Side-chain substitutions in a minibinder against a Peptostreptococcus UPF0246 protein

The target, UPF0246 protein HMPREF3195_00763, is modelled with this sequence: MITFISPAKGFNETSPSPKQIPSQIEKSKIIIDSLRNMCLEELSKLMKIKEDLASLNIERFKDFKFDQNGLSALFAYSGIQYKNIDPTSLSKDDLDYMDKHLRIISGLYGCLKPSDSIYPYRLEMLTKLPLKYGNTLHKNLYDFWSDSIYKDLEENSEGVIVNLASNEYSKVIKKYVKKDIIFVTCTFKVIKKDKLKIESTASKSARGKMLRYIAKNKINDYRDLMNFTEDGYEFRKELSKTEGNEIELIFTKNAI

The starting design is a 64-residue minibinder: VDFDDDEDDLELYLDRAIDDFDDDGPSGEGADDNQELIDEMVEAYEDGDYARLRRLLAEYAELQ

The predicted pose of the binder on its target:
């Protein structure tokens, strides 16, 4: 069973030493070369960001490194999801499990192991960056990465892939999922005035805590995910659904 | 910032806005200020009001 998660936009300054460089670093070099050729106005429009943030990323891309001296990916990303994973409190055995069974999806790096060496960047998967690779012009990052991210997940899945990512990042994988792969999505909803709502903060917190639950219990059977009860969440079998090889597990909690 | 993208891509931009909402600063420091705008974007999407969703996404992007 392999689980994948979204990246974050924020970065911490320190981490444990990384174990290796990302496996698809040659594709990352092509992306950086394209971004490095953009002026401030072009980058601001491309990424749909203010010029201050675009200027920061111009400086990041200028002398961007691809060596093993970066930040360990799981510790590098900041934000609510990664805070609720709480990597610094995980044991060596928990982290070793995650290196085998967790992948972080990135518009720049493709498919990251937790211990991969990364440097701070801004590049969302939905960014409409045209890229030449060999003699092929790819119209965007989804086209550029193609099935290569899915293939990394499939090779390490033992037949089961668990989605804890946003739709922006899961889109690069879902398109290629074969019928013989069980694809499980965990969805976290809040009951508010008898209605079910997806609340952003609650969903990110739950995704992080679900990942901790998976790692600490060394889960390899997706049915064991149904026992997740952090923050007052409970599995709702009656709301959950299976359509062929695609499974949606619904978890709910009360508001407040 | 313009969101002249296809309707399918607008859903992904909405999902990004929801995910970004809580990653700004320590423990989602800007969360409450943007929650009303996020709720309006979700309502516009559910109503199929893509013209309104594009305007709301542009407004949200100016706050980032």
């Amino acid at each position: 069973m392999i689980t994948f998660i979204s990246p974050a936009k924020g970065f911490n300054e320190t981490s444990p030493s990384p174990k290796q460089i990302p496996s698809q670093i040659e594709k990352s070099k092509i992306i950086i070369d394209s971004l490095r050729n953009m002026c401030l106005e072009e980058l601001s429009k491309l990424m749909k960001i203010k010029e201050d943030l675009a200027s920061l990323n111009i400086e990041r891309f200028k002398d961007f490194k691809f060596d093993q001296n970066g930040l360990s990916a799981l510790f590098a990303y900041s934000g609510i999801q990664y805070k609720n994973i709480d990597p610094t409190s995980l044991s060596k055995d928990d982290l070793d499990y995650m290196d085998k069974h967790l992948r972080i999806i990135s518009g720049l790096y493709g498919c990251l192991k937790p211990s991969d060496s990364i440097y701070p960047y801004r590049l969302e998967m939905l960014t409409k960056l045209p890229l030449k690779y060999g003699n092929t012009l790819h119209k965007n990052l989804y086209d550029f990465w193609s099935d290569s991210i899915y293939k990394d997940l499939e090779e390490n899945s033992e037949g089961v892939i668990v989605n804890l990512a946003s739709n922006e990042y899961s889109k690069v994988i879902k398109k290629y999922v074969k019928k013989d792969i069980i694809f499980v999505t965990c969805t976290f909803k809040v009951i508010k005035k008898d209605k079910l709502k997806i609340e952003s903060t609650a969903s990110k917190s739950a995704r992080g805590k679900m990942l901790r639950y998976i790692a600490k219990n060394k889960i390899n059977d997706y049915r064991d995910l149904m026992n997740f009860t952090e923050d007052g969440y409970e599995f709702r079998k009656e709301l959950s659904k299976t359509e062929g090889n695609e499974i949606e597990l619904i978890f709910t909690k009360n508001a407040i | 910032v313009d969101f002249d993208d296809d309707e399918d891509d607008l859903e992904l931009y909405l999902d990004r806005a929801i995910d970004d909402f809580d990653d700004d600063g320590p423990s989602g420091e800007g969360a409450d200020d943007n929650q009303e705008l996020i709720d309006e974007m979700v309502e516009a999407y559910e109503d199929g009001d893509y013209a309104r969703l594009r305007r709301l996404l542009a407004e949200y992007a100016e706050l980032q």

The site is rich in lysine and is met mainly by the binder's acidic N-terminal loop and first helix. Binder V1, D2 and F3 gather at target K48, while binder D5 and D9 form salt bridges with target K128. Further along, binder L12 and Y13 rest on target L126, D15 meets target N167, and D22 hydrogen-bonds to target S200 and T201. All structures are computed, and every verdict on binding is a prediction from a modelled interface, not a measurement. Each mutant is made from and compared with the reference, the best design up to that point.

With D15E/P26F/E40A, the modelled interface improves, and this mutant becomes the reference. In the first helix, D15 touched and hydrogen-bonded to target N167. The longer glutamate keeps these interactions and also reaches the backbone of N167 and the neighbouring S166, although binder L12 loses touch with target K171. Positions 26 and 40 make no steady target contact before or after. Extra reach is a plausible explanation, but removing a proline from a helix could also contribute.

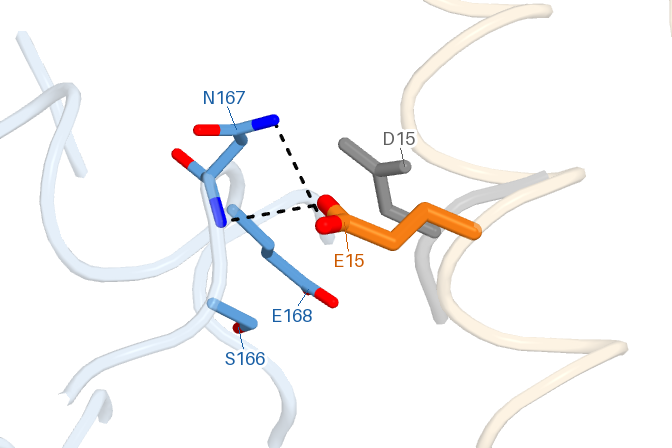
D15E beside target S166, N167 and E168, with the old side chain in gray, the new one in orange and target residues in blue. Dashes in these pictures mark polar contacts in a single prediction; some don't hold up in repeat predictions, and the text doesn't count them.

D2Q/F3Q/L12N makes the modelled interface deteriorate sharply, leaving no reliable pose. In the reference, binder D2 and F3 engage target K48, and L12 lies against target L126, N167 and E168. Exchanging two hydrophobic side chains for amides probably sacrifices nonpolar packing, though no single substitution can be blamed.

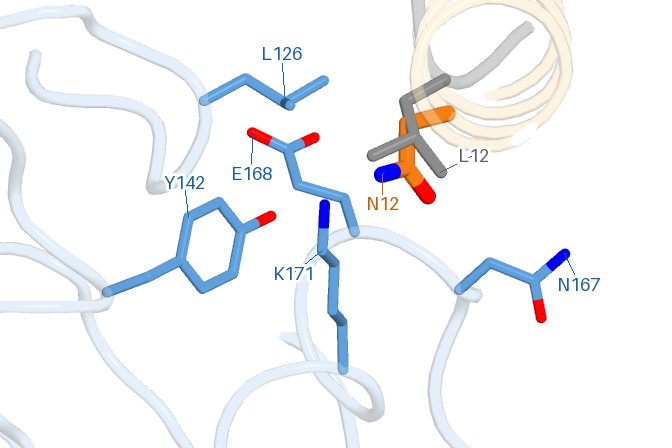
L12N with target L126, Y142, N167, E168 and K171.

The modelled interface deteriorates with F3Y/D20S. Tyrosine sits against target K48 as phenylalanine did. Serine at helix position 20 still touches target K9 but cannot form the aspartate's salt bridge, and binder D23 loses its hydrogen bond to the backbone of target I80. The missing charge pair is a likely cost, which new polar contacts from binder E15 and R16 apparently do not offset.

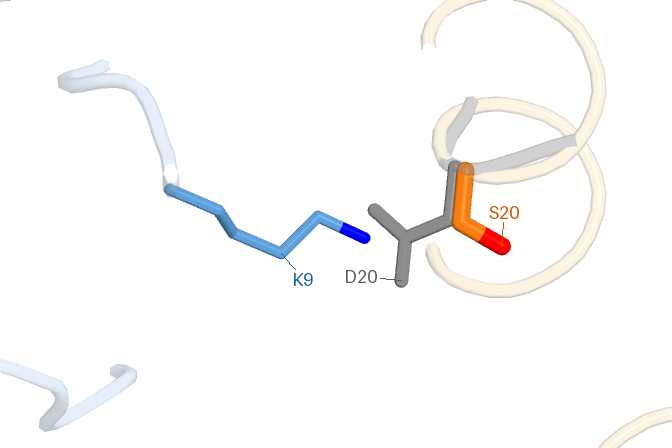
D20S next to target K9.

D2S leaves the modelled interface essentially unchanged, and the reference stays. Both residues hydrogen-bond to target K48 through the binder's main chain, which suggests why this loop position can do without its carboxylate.

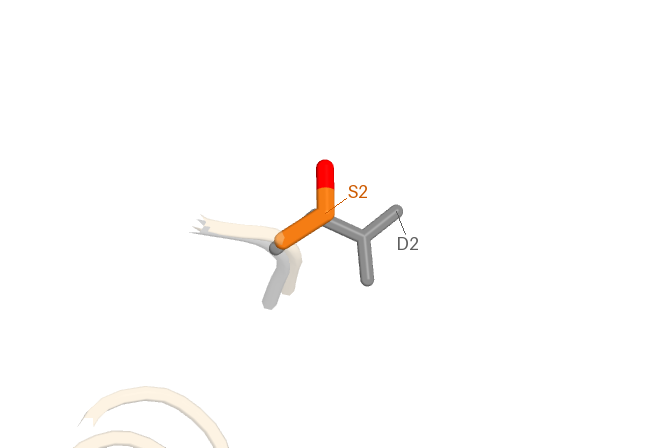
D2S, with no target residue near enough to be drawn.

S27N improves the modelled interface and is carried forward. Neither serine nor asparagine at this first-helix position touches the target consistently, so direct contacts do not explain the gain.

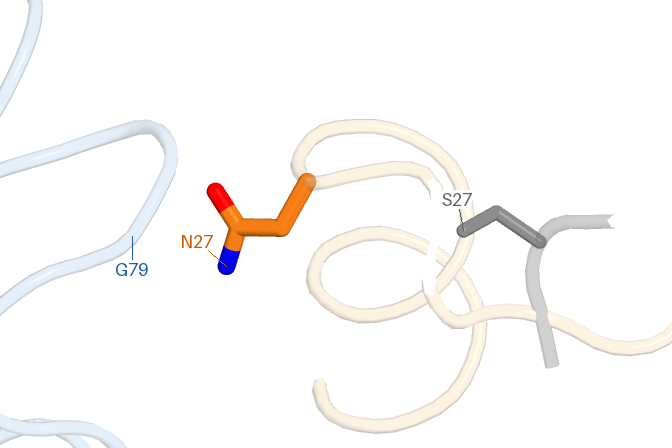
S27N near target G79, with the old binder laid onto the new pose.

Under E15D/Q64N, the modelled interface deteriorates severely and no pose can be trusted. The shorter aspartate may forfeit the reach of E15 to target S166 and the backbone of N167, whereas the C-terminal Q64 only grazed target K50 and L53. Yet the starting design bound in the model with D15, so shortening alone is an incomplete explanation.

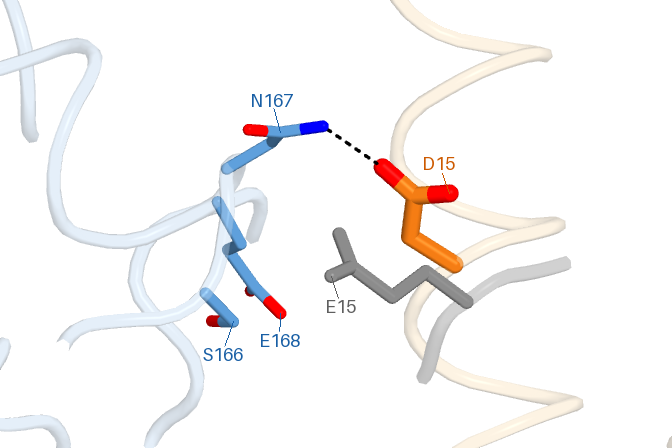
E15D with target S166, N167 and E168.

F3Y/L12F/F26I also brings a large deterioration of the modelled interface, without a dependable pose. Tyrosine 3 preserved its contact with target K48 earlier, which directs suspicion to the other substitutions. A phenyl ring may fit poorly where L12 meets target L126, N167 and E168. Binder F26, which in the current reference lies on target I80 and K83, meanwhile gives way to a smaller, branched residue.

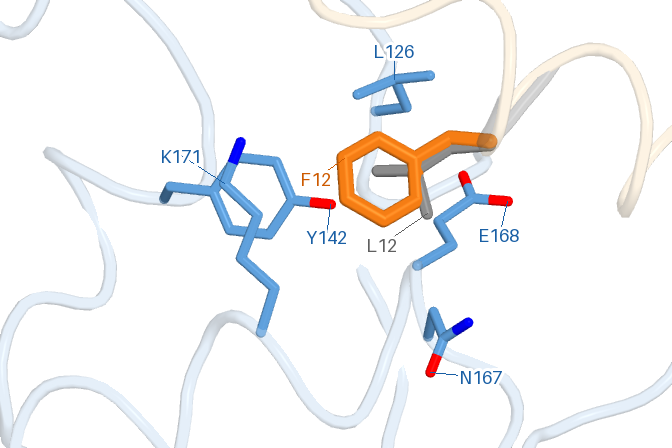
L12F among target L126, Y142, N167, E168 and K171.

For E15I/E62Y/L63D, the modelled interface deteriorates greatly and the binder's placement becomes uncertain. An isoleucine side chain cannot hydrogen-bond to the backbone of target N167 as E15 does. E62 and L63, in the third helix, only brush target K50, making position 15 the more likely cause, although effects on the binder's own fold remain possible.

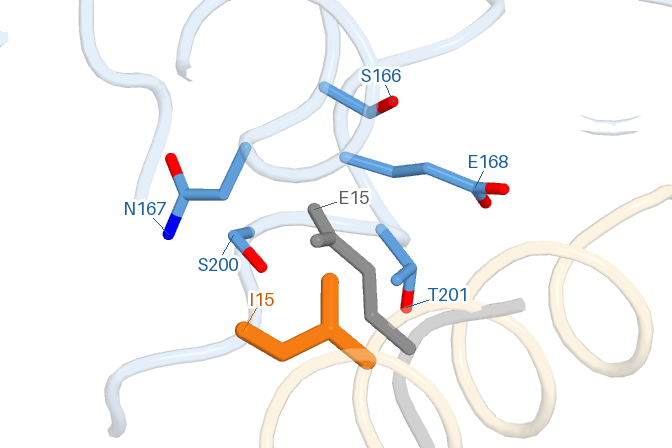
E15I with target S166, N167, E168, S200 and T201.

Y13H/A61F causes the modelled interface to deteriorate. Histidine retains the tyrosine's contacts with target K48 and L126, and F61 in the third helix leans on K48, which alanine scarcely reached. However, binder D2 loses its backbone hydrogen bond to K48, and the salt bridges from binder D5 to target K128 and from binder D9 to target K171 disappear. Binder D4 takes up K128 and E15 gains hydrogen bonds, but changing the rings around K48 seems to unsettle the nearby network.

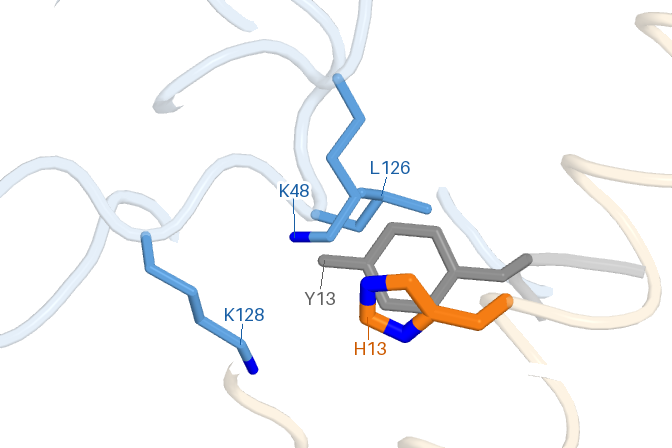
Y13H with target K48, L126 and K128.

With F3E/D22Y/Q64Y, the modelled interface deteriorates markedly. The pose shifts, and E3 finds no stable partner where F3 lay against target K48. Y22 gives up the aspartate's hydrogen bonds to target S200 and T201 and merely skims target K192, while Y64 stays peripheral. Binder D2 gains a salt bridge to K48 but loses its backbone bond there, and V1 leaves that lysine. Weakened anchoring at both ends of the site could account for the movement.

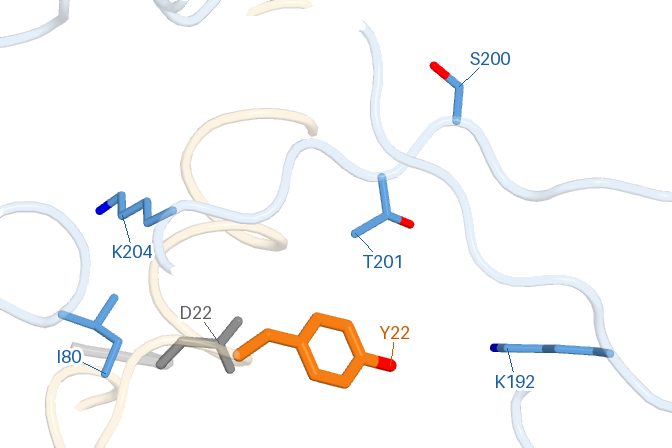
D22Y with target I80, K192, S200, T201 and K204.

The modelled interface improves with V1I/G30A, which becomes the reference. The N-terminal valine touched target K48, and the larger isoleucine extends to target I49, plausibly burying more nonpolar surface. Binder E15 also adds hydrogen bonds to target N167 and the backbone of E168. Loop position 30 has no lasting target contact in either form, though alanine might help by limiting flexibility.

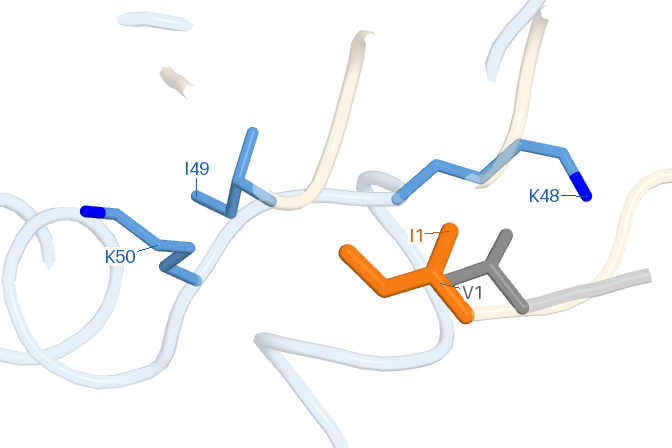
V1I beside target K48, I49 and K50.

G25I/L63S yields an improvement in the modelled interface, and both substitutions are kept. Neither position holds a steady contact with the target before or after. Replacing a glycine might steady the first helix, but the contacts offer no explanation.

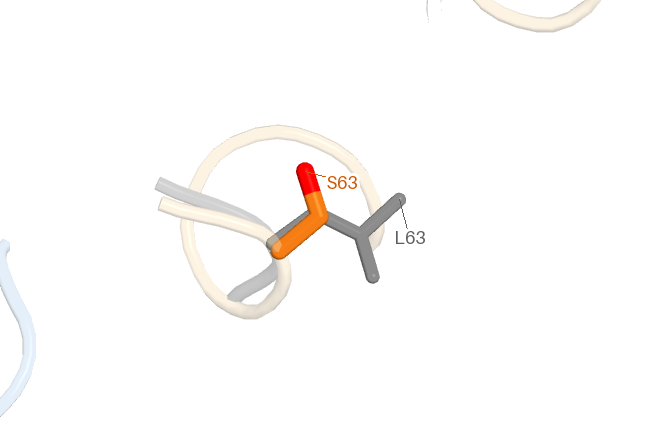
L63S, with no target residue within drawing distance.

Following F3D/Q64V, the modelled interface deteriorates substantially. V64 gains a main-chain hydrogen bond with target K50, but D3 fails to keep the phenylalanine's hold on target K48. The surrounding loop loosens too: binder I1 leaves target I49, and binder D2 and D5 lose their bonds to K48. As with F3E, an acid appears to be a poor replacement for a ring here, perhaps because the ring covers the aliphatic stem of the lysine.

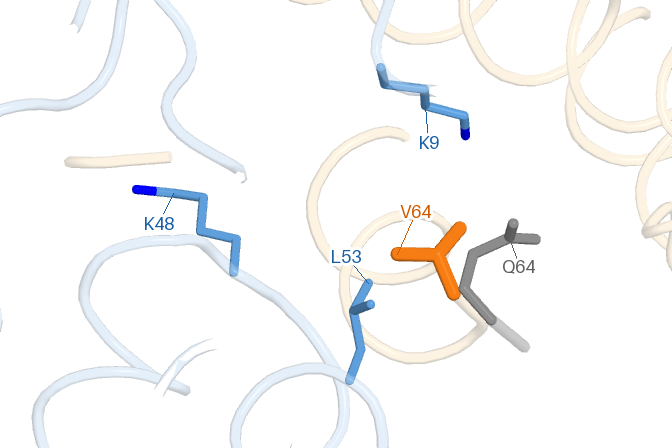
Q64V with target K9, K48 and L53.

L12Q/D22R/D24Y produces a steep deterioration of the modelled interface, and no convincing pose emerges. The substitutions make the packing residue L12 polar, remove the carboxylate that bonds to target S200 and T201, and eliminate a salt bridge from binder D24 to target K9. R22 would also bring positive charge near target K204. Any of these could contribute.

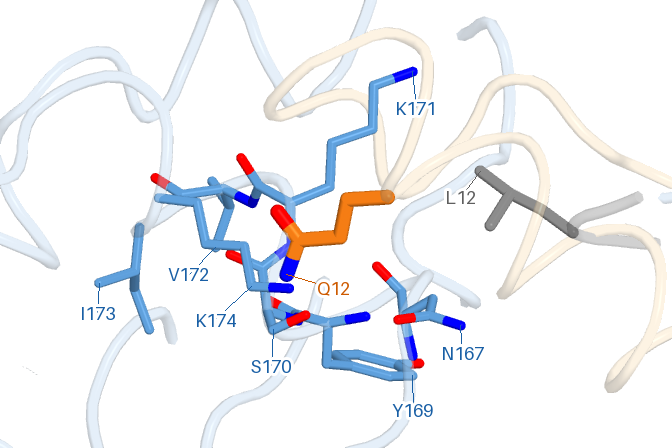
L12Q near target N167, Y169, S170 and K171, with the mutant laid onto the earlier design's pose.

The modelled interface deteriorates heavily with D2N/L12P/E15R, again without a credible pose. Proline is likely to distort the first helix where leucine lay on target L126, and arginine cannot accept hydrogen bonds around target N167 as glutamate does. D2N is less suspect, since the contact there uses the backbone and serine was tolerated.

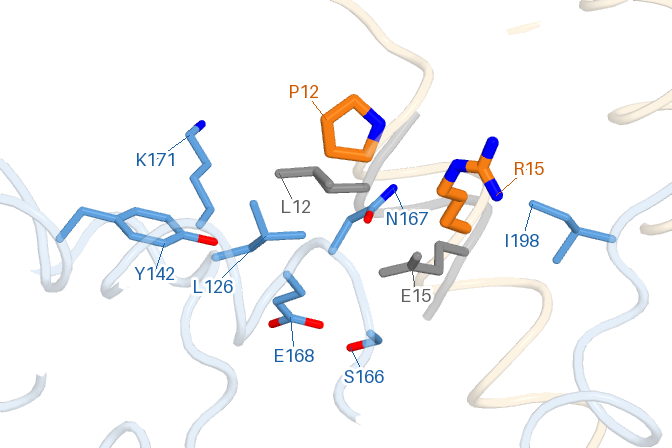
L12P and E15R with target L126, S166, N167, E168 and K171.

With I18E/D23N/A31T, the modelled interface improves, giving a new reference. E18 settles against target S200, which isoleucine hardly touched. N23 surrenders the aspartate's salt bridge to target K204 and hydrogen bond to the backbone of I80, and only grazes target G10 and S78. Loop position 31 remains without a steady partner. Elsewhere, binder E15 gains a hydrogen bond to target S166, though it sits near the like-charged E168, and binder R16 gains a backbone bond to target K9. Binder D9 and R16 lose salt bridges to target K171 and E168, respectively. A better seating of the helix may outweigh these losses, but the credit cannot be divided.

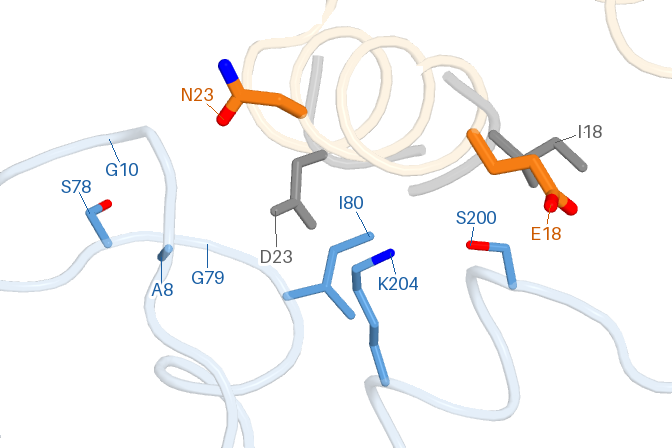
D23N and I18E with target G10, S78, G79, I80, S200 and K204.

F26V makes the modelled interface deteriorate, so phenylalanine is retained. Valine touches the same target residues, G79, I80 and K83, but binder R16 loses contact with target L126 and binder D22 no longer rests against target S200. This isolated substitution suggests that the broad ring seats the helix better than a small, branched side chain.

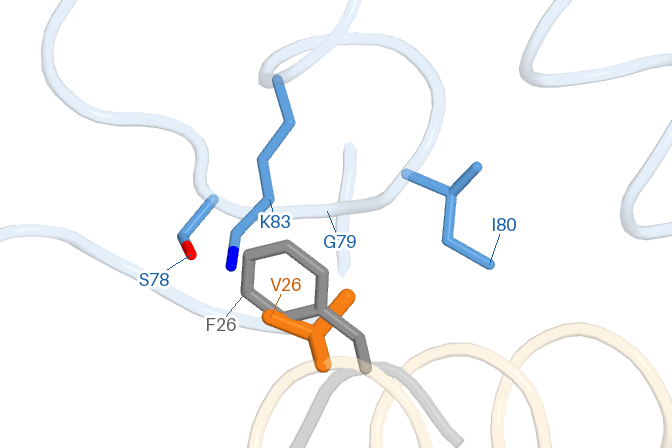
F26V against target S78, G79, I80 and K83.

The best design overall is therefore the reference established by I18E/D23N/A31T, with a confidently modelled interface predicted to be far better than that of the start. It also carries V1I, D15E, G25I, P26F, S27N, G30A, E40A and L63S: IDFDDDEDDLELYLERAEDDFDNDIFNGEATDDNQELIDAMVEAYEDGDYARLRRLLAEYAESQ

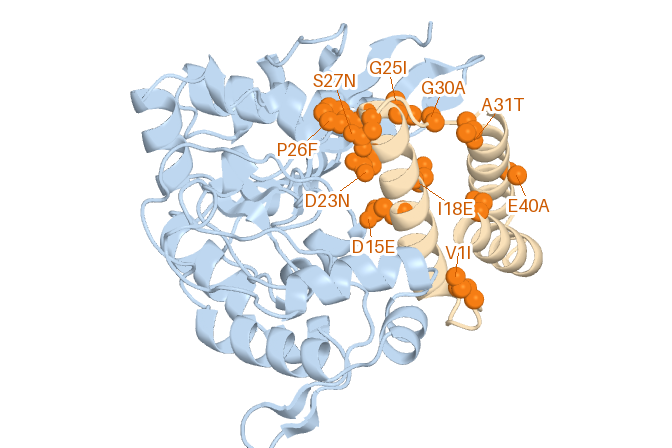
The final complex, with the target in pale blue, the binder in pale orange and side chains that differ from the start as orange spheres.

For this target, the predictions favor an acidic loop and helix with well-placed hydrophobic side chains. Around target K48, they favor isoleucine at binder position 1 and aromatic rings at 3 and 13, while position 2 contributes through its backbone. Leucine at 12 suits target L126, and phenylalanine at 26 suits target I80 and K83. The preferred polar contacts are glutamate at 15 for target S166 and N167, aspartate at 22 for target S200 and T201, and carboxylates at 5, 9, 19 and 20 for target K48, K128, K204 and K9. Not every salt bridge is needed, as D23N shows.

The predictions argue against acids at binder position 3, polar, aromatic or helix-breaking replacements for L12, shorter, nonpolar or basic residues at 15, loss of the carboxylates at 20 and 22, and smaller branched side chains at 26. Only the preference at 26 is tested in isolation, so the other cautions remain inferences from combined substitutions.